Client: The binder covers a largely helical surface, rich in methionine and alanine and edged by loops, on the Lysozyme inhibitor LprI-like N-terminal domain-containing protein.

The target sequence is: MKATILSGLMVLAMPALAFSKDKCADAMDQATMNECANVAFKKSDSQLNELYKKIETRLSDNTDTKKLLAQAQRAWIKFRDAECDFQRSASAGGSVMPMIISMCMDGMTQSRIKDLQNYLNCKEGDMSCPVPSAN

The starting minibinder, 77 residues long, is: NNEKLLEEIPQEMAKAANEQGGIGKAKKPSEDQLKIIKKYYEKAKKNNLVDSFEYIVQFFFLGISKEELEELLKEVQ

Co-folded model of the target and the binder:
């Protein structure tokens, strides 16, 4: 019966969830910790890009301010990458270095996420905030 | 050396976070965990690794800020 094969579709969803949890929940070896740190950075980078786009949309009528946002974000990305290269140089190298870079990148990106979230939550009339409120 | 310390810190943080369900579920170190974290914080200070140390702790204990971590460590002694 072809309808019984729909159970395979449910199985696909369930393994993906279990795989995600097993991957990092008990991470103790260097290779797994490196991978989990890289995944965490990729997720925070994606979240940062989503927040940036939300701010960009709120600035749709403010071309000059939107240009300043783009300039600030590009400069911040260059700073993040250079800072984490600087911080990882404290390591003599080896298998731990990718993890140190990824954790630094994720930590700095999490801090910038908070900054962009604050911009999105400016109260109406706040003259120190360059991003208009949604309402 | 710094490489050995940078290997030990994540392993100790992983042990602590796993007692609370692991990365993404661990919120705030327990009092006993903070004693271990403080020991490594003092080693990181001596070796100019505080920034890396704090990023490592934040990775394992999502939701803790740098400022909150430093305040908690002062309370340990």
């Amino acid at each position: 019966m072809k309808a019984t094969i729909l159970s395979g579709l449910m199985v696909l969803a369930m393994p993906a969830l279990a795989f995600s949890k097993d991957k990092c929940a008990d991470a103790m070896d260097q290779a797994t910790m490196n991978e989990c740190a890289n995944v965490a950075f990729k997720k925070s980078d994606s979240q940062l890009n989503e927040l940036y786009k939300k701010i960009e949309t709120r600035l749709s009528d403010n071309t000059d301010t939107k240009k300043l946002l783009a300039q600030a974000q590009r400069a911040w990305i260059k700073f993040r990458d250079a800072e984490c290269d600087f911080q990882r140089s404290a390591s003599a190298g080896g298998s731990v270095m990718p993890m140190i870079i990824s954790m630094c990148m994720d930590g700095m990106t999490q801090s910038r996420i908070k900054d962009l979230q604050n911009y999105l939550n400016c109260k109406e009339g706040d003259m120190s905030c360059p991003v208009p409120s949604a309402n | 050396n710094n490489e050995k310390l940078l290997e030990e810190i994540p392993q100790e943080m992983a042990k602590a976070a796993n007692e609370q369900g692991g990365i993404g579920k661990a919120k705030k170190p327990s009092e006993d965990q903070l004693k271990i974290i403080k020991k490594y914080y003092e080693k990181a200070k001596k070796n100019n690794l505080v920034d890396s140390f704090e990023y490592i702790v934040q990775f394992f204990f999502l939701g803790i800020s740098k400022e909150e971590l430093e305040e908690l460590l002062k309370e340990v002694q």

How do they meet?

Consultant: Binder helix 1 lies against target Met28, Met33, Val96, Met99 and Ile100, while helix 3 covers the area around target Cys36 and Met103. All structures and outcomes here come from computed models of the interface, with nothing measured. Each candidate is compared with the template, the best design so far.

Client: The first candidate combines N18M in helix 1 with G22Y in the following loop. How does it fare?

Consultant: It is predicted to bind far more weakly. Binder Asn18 skims the target from Ala25 to Met28, and binder Gly22 grazes target Ala25. The candidate has no reliable placement. Added bulk or lost glycine flexibility could be responsible, but the edits cannot be separated.

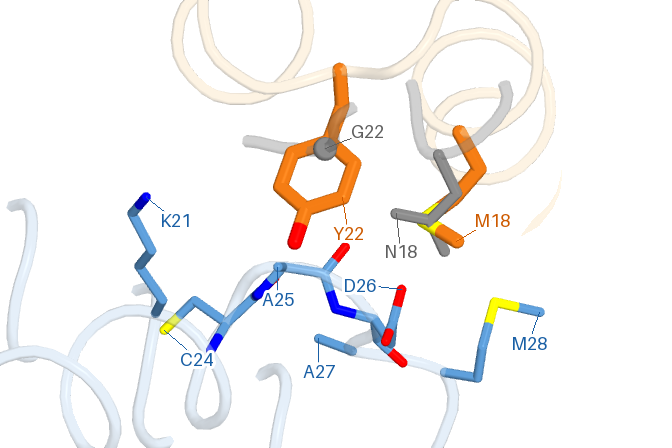
N18M and G22Y laid onto the template's pose near target Lys21 and Cys24 to Met28, with old side chains gray, new ones orange and target residues blue. In every panel, a dashed line is a polar contact in that particular model; a bond that most other predictions lack is treated as absent in the text.

Client: What about E7I, in helix 1?

Consultant: Computed binding goes down. Binder Glu7 rests against target Val96, which might seem a natural partner for isoleucine, yet the pose becomes uncertain. A side chain branched near the backbone may fit poorly here.

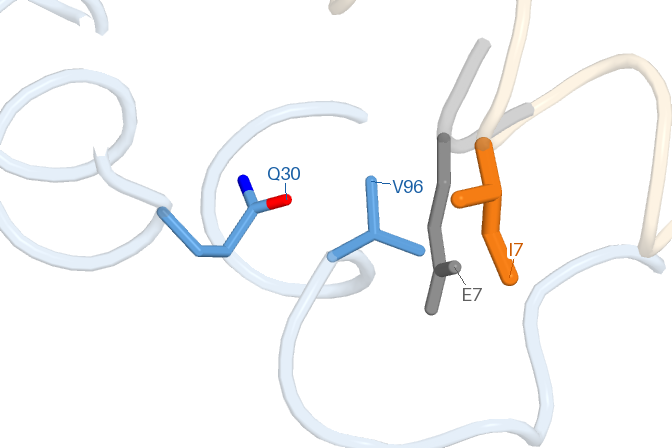
E7I beside target Gln30 and Val96.

Client: And G21V, in the loop?

Consultant: That is far inferior by the score. Binder Gly21 only brushes target Ala25, and valine yields no dependable pose. With so little contact to lose, I suspect the loop needs a backbone shape that glycine adopts easily.

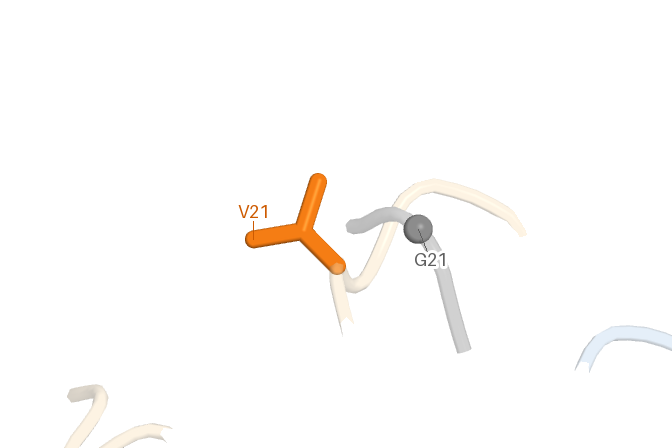
G21V laid onto the template's pose, with no target residue close enough to draw.

Client: What does F59R do in helix 3?

Consultant: Computed binding drops sharply. Binder Phe59 sits against target Cys36, Ala37, Ala40 and Met103, whereas the arginine version cannot be placed with confidence. That nonpolar patch probably offers little compensation for burying a charge.

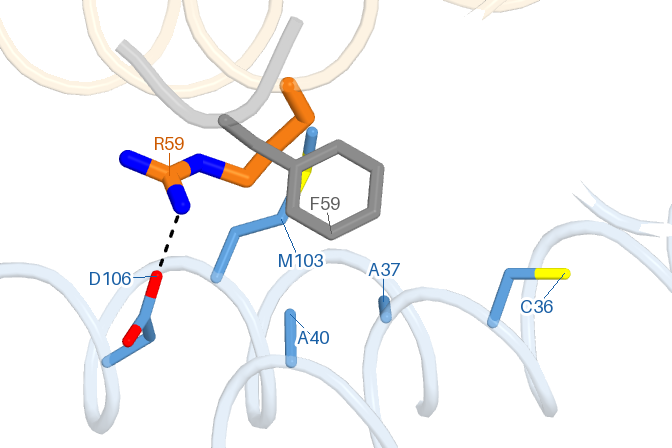
F59R among target Cys36, Ala37, Ala40 and Met103.

Client: Suppose P10V in helix 1 comes with D51K in helix 3.

Consultant: The score is about level, so neither edit is kept. Valine touches target Met33 and Met99, as proline does. Lysine removes a like-charge pairing with target Glu83 but hardly reaches that residue or Gln87. Elsewhere, binder Phe59 and Phe60 gain target Met99 while losing Ala40 and Met103 respectively, so gains and losses may cancel.

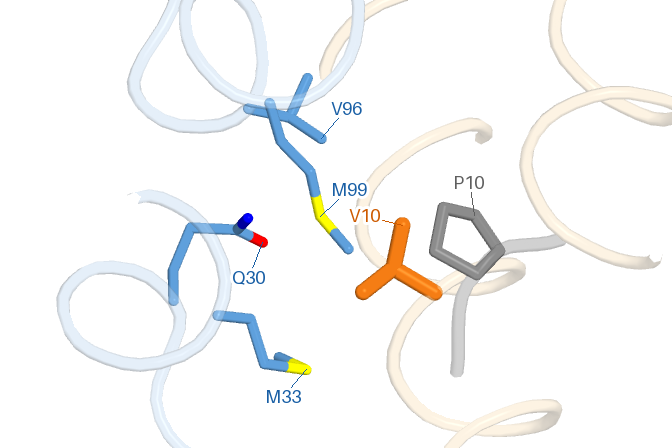
P10V with target Gln30, Met33, Val96 and Met99.

Client: How about L6Q in helix 1 with S52Q in helix 3?

Consultant: The pair is inferior by the score. Binder Leu6 leans on target Ile100, and binder Ser52 lightly meets target Gln87 and Ile100. No trustworthy pose remains. Making the leucine position polar could hurt, as could crowding at the serine position.

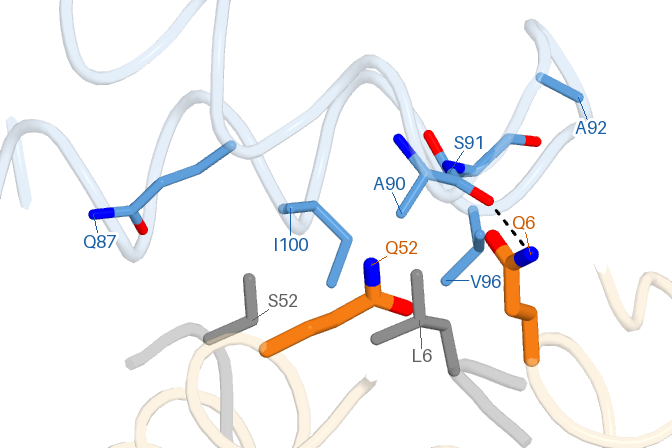
L6Q and S52Q near target Gln87, Ala90, Val96 and Ile100.

Client: And Q11M with A14E, both in helix 1?

Consultant: Predicted binding is weaker. Both original residues skirt target Met28 and Met33, and the new contacts are unresolved. Glutamate may be unwelcome beside those methionines, though its effect is not isolated.

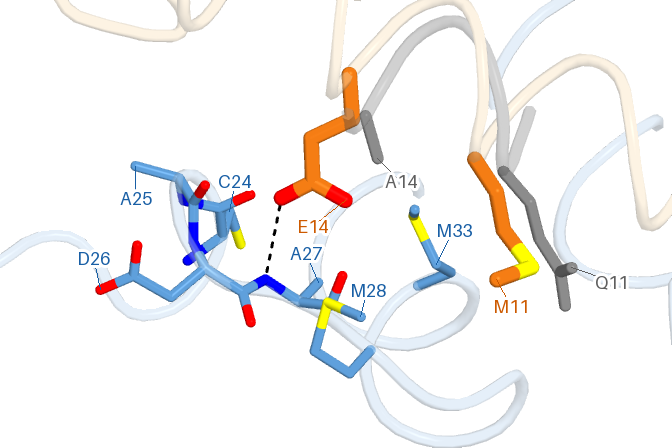
Q11M and A14E near target Ala27, Met28 and Met33.

Client: What if that helix takes N2F and A14M?

Consultant: Computed binding goes down a long way. Binder Asn2 just reaches target Ala90, while binder Ala14 faces target Ala27, Met28 and Met33. The larger replacements give no convincing pose. Both candidates that enlarge Ala14 lose ground, suggesting limited room, but each carries another edit.

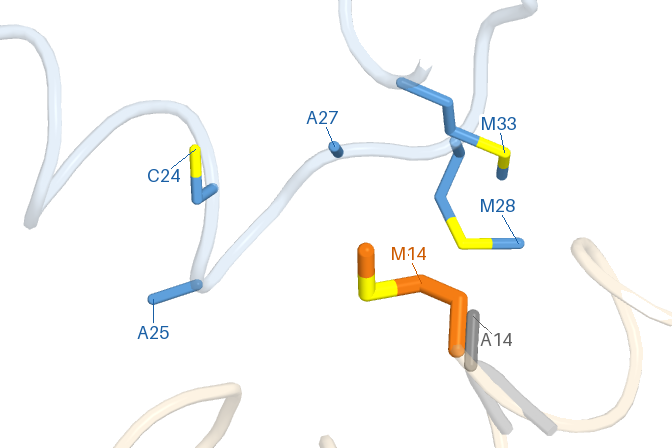
A14M beside target Ala27, Met28 and Met33.

Client: What happens with K15Y, also in helix 1?

Consultant: It is predicted to bind more weakly. Binder Lys15 lies along target Met28, and with tyrosine the placement is doubtful. A flexible chain may follow that methionine better than a rigid ring.

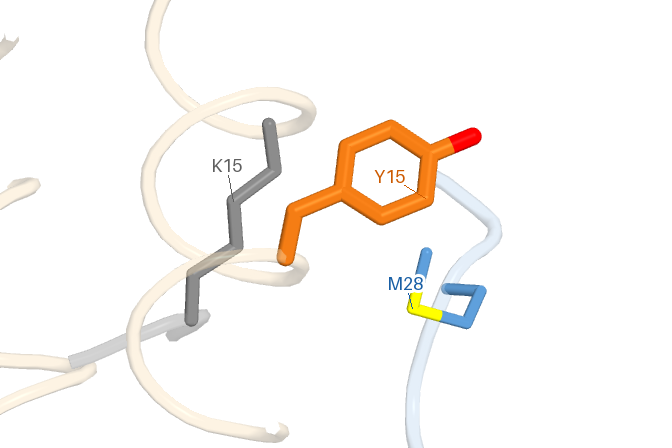
K15Y beside target Met28.

Client: Back at binder position 7, how does E7M compare?

Consultant: Computed binding is essentially unchanged, and the template stays. Methionine keeps the contact with target Val96. Neighboring contacts shift, with binder Gln11 gaining target Met28 and binder Phe59 losing target Cys36, among others. The negative charge at position 7 seems dispensable.

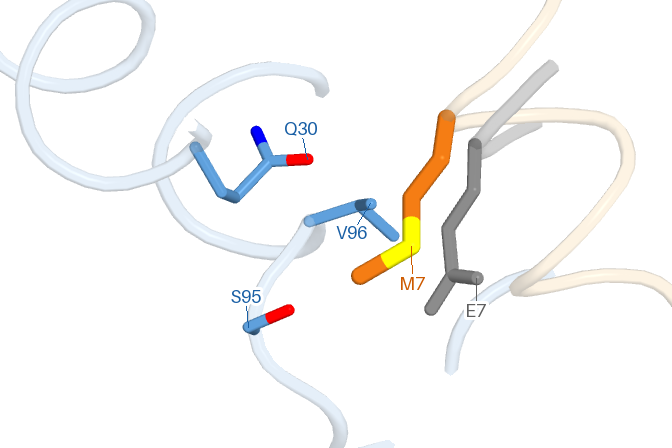
E7M with target Gln30, Ser95 and Val96.

Client: And F59V in helix 3?

Consultant: It is far inferior by the score. The binder's ring spans target Cys36, Ala37, Ala40 and Met103, while valine leaves the complex poorly defined. Being nonpolar is apparently insufficient without the ring's reach.

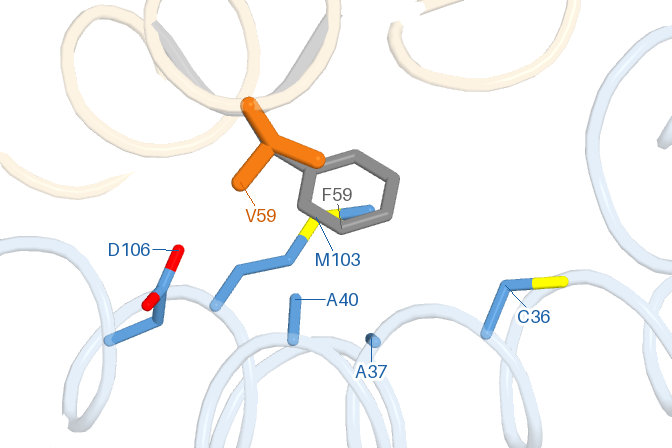
F59V laid onto the template's pose near target Cys36, Ala37, Ala40 and Met103.

Client: What about E7Q together with P10V?

Consultant: Computed binding goes up, and this candidate becomes the template. Binder Gln7 retains target Val96, binder Val10 retains target Met33 and Met99, and binder Phe59 and Phe60 both gain Met99. Replacing proline may regularize helix 1, while glutamine keeps glutamate's shape without its charge. Neither edit earns sole credit, especially as P10V with D51K gives no gain.

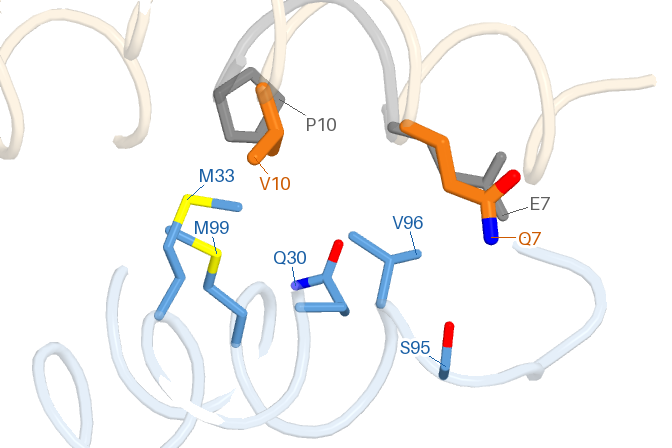
E7Q and P10V near target Met33, Ser95, Val96 and Met99.

Client: On that template, what does N2D do?

Consultant: It is inferior by the score. Binder Asn2 here makes a hydrogen bond to the backbone of target Ala90, whereas aspartate merely grazes Ala90 and Ser91. Asparagine's amide can donate a hydrogen bond and a carboxylate cannot, which plausibly explains the loss.

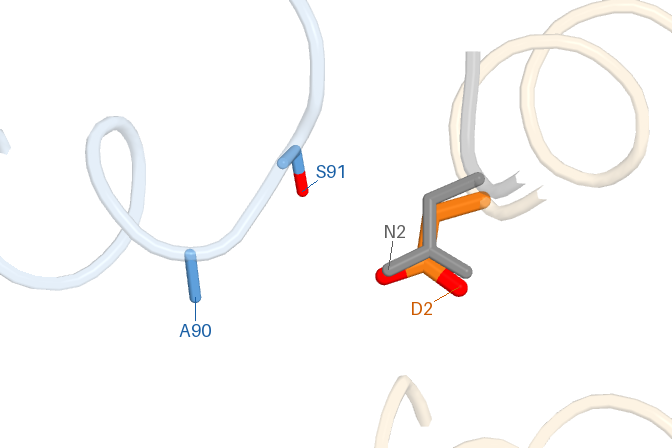
N2D beside target Ala90 and Ser91.

Client: How does Q7K fare alongside Q58L in helix 3?

Consultant: Predicted binding is much weaker. Binder Gln7 contacts target Val96, and binder Gln58 scarcely meets target Gly107. Without a credible pose for the candidate, the contacts cannot tell us which edit is costly.

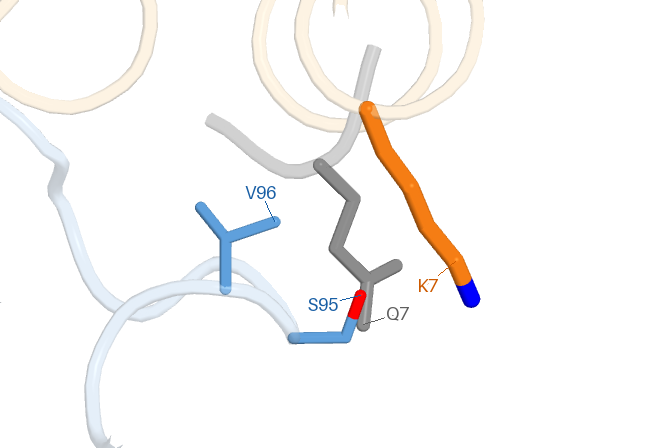
Q7K beside target Ser95 and Val96.

Client: And F59V on this template?

Consultant: Computed binding again falls steeply. Binder Phe59 now covers target Met99 as well as its earlier partners, and valine again gives no secure placement. The same result in two backgrounds strengthens the case for a large side chain.

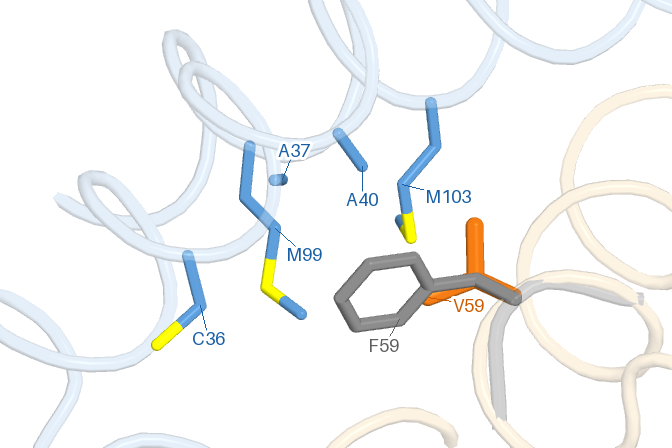
F59V laid onto the template's pose near target Cys36, Ala37, Ala40, Met99 and Met103.

Client: What about N18K, near the end of helix 1?

Consultant: It is predicted to bind far more tightly and is carried into the template. Asparagine and lysine both make only glancing contact with target Ala25, Asp26 and Met28, so packing does not explain the gain. Attraction between the new positive charge and target Asp26 is a reasonable inference.

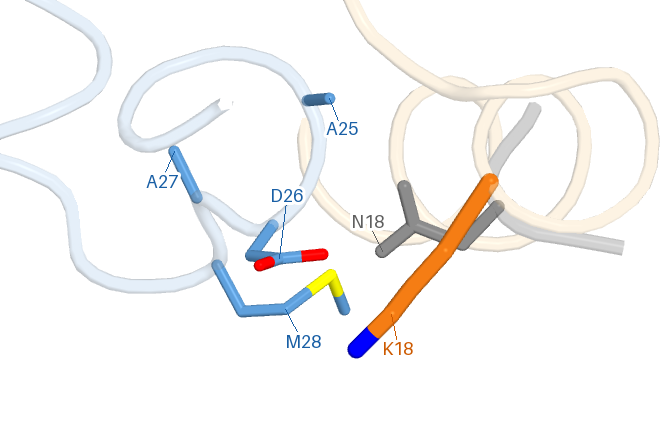
N18K with target Ala25, Asp26, Ala27 and Met28.

Client: What comes of N2R in helix 1 with Y55F in helix 3?

Consultant: The pair is superior by the score, so both join the template. Binder Arg2 settles against target Ala90, which asparagine only brushes in the preceding template. Binder Phe55 keeps tyrosine's contacts with target Met103, Cys104 and Gly107 and adds Gln87 and Met108.

Binder Glu3 also gains a backbone-to-backbone hydrogen bond with target Ala90, while it and binder Gln7 lose hydrogen bonds to target Ser95. Dropping the hydroxyl may suit the ring's mostly nonpolar surroundings, but either edit could supply the gain.

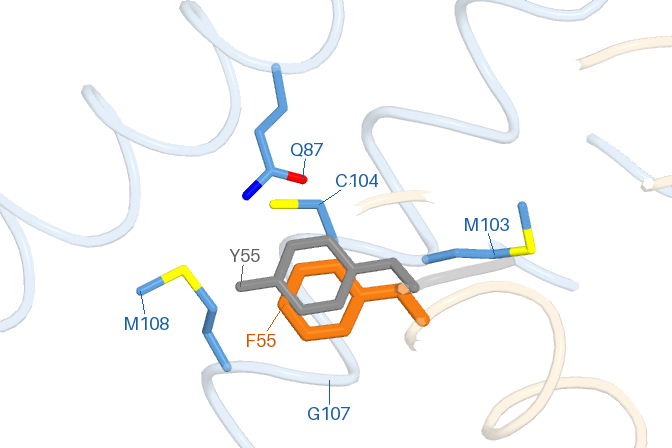
Y55F among target Gln87, Met103, Cys104, Gly107 and Met108.

Client: And L6I with F55L?

Consultant: Computed binding goes down heavily. Binder Ile6 adds target Ser91 and Val96 to leucine's Ala90 and Ile100, but binder Leu55 holds only target Met103 and Cys104. Binder Arg2 loses its packing on target Ala90, and binder Glu3 trades its hydrogen bond there for one to target Gly94. Either the missing ring or a shifted helix 1 could outweigh the added contacts.

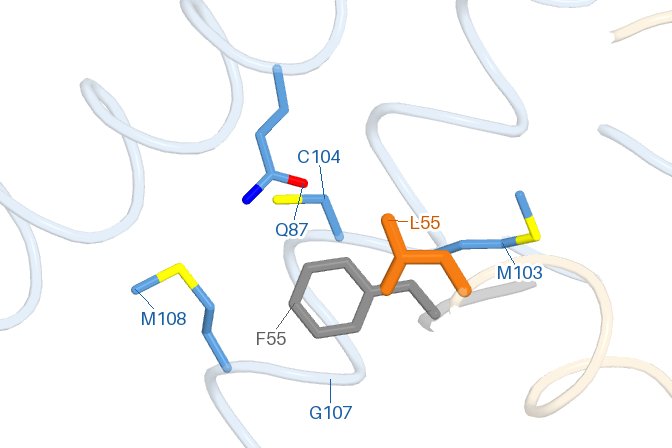
F55L with target Gln87, Met103, Cys104, Gly107 and Met108.

Client: What does G21F do in the loop?

Consultant: It is predicted to bind much more weakly. Binder Gly21 lightly touches target Ala25, while phenylalanine finds no consistent partner. As with valine, losing glycine's backbone freedom is a plausible cause.

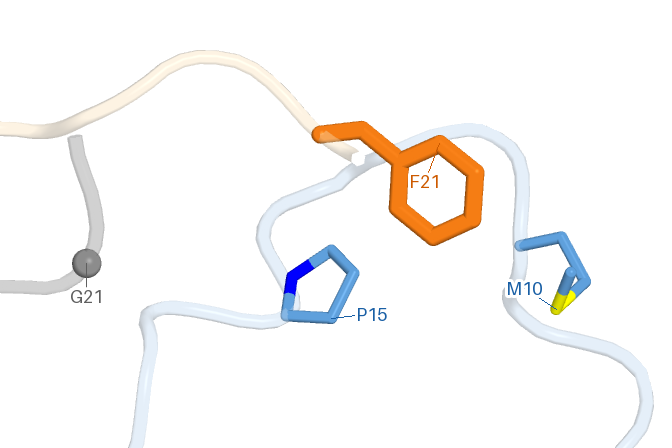
G21F with the template laid onto the candidate's pose, showing target Met10 and Pro15.

Client: Which design comes out best overall?

Consultant: The one carrying N2R, E7Q, P10V, N18K and Y55F. It is far superior to the start by the score, and its interface is confidently predicted.

Its sequence is: NREKLLQEIVQEMAKAAKEQGGIGKAKKPSEDQLKIIKKYYEKAKKNNLVDSFEFIVQFFFLGISKEELEELLKEVQ

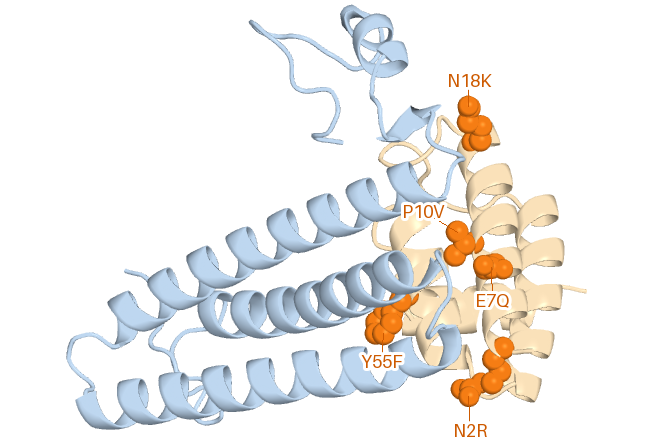
The whole final complex, with the target pale blue, the binder pale orange and side chains that differ from the start as orange spheres.

Client: So what does this target want from a binder?

Consultant: The predictions favor two aromatic rings on helix 3: binder Phe59 against target Cys36, Ala37, Ala40, Met99 and Met103, and binder Phe55 against target Gln87, Met103, Cys104, Gly107 and Met108. Binder Leu6, Val10, Ile23, Ile56 and Phe60 complete the nonpolar face.

At the edges, they favor lysine at binder position 18, the clearest single gain, which forms a salt bridge with target Asp26 in the final model. Binder position 7 accepts unbranched glutamine, glutamate or methionine against target Val96, and binder Arg2 fits beside target Ala90.

On the binder, they argue against valine or arginine at 59, aspartate at 2, isoleucine at 7, tyrosine at 15 and bulky replacements for Gly21. With less certainty, because the edits come in pairs, they also favor keeping Ala14 and Gly22 small, retaining Leu6 and the ring at 55, and avoiding lysine at 7.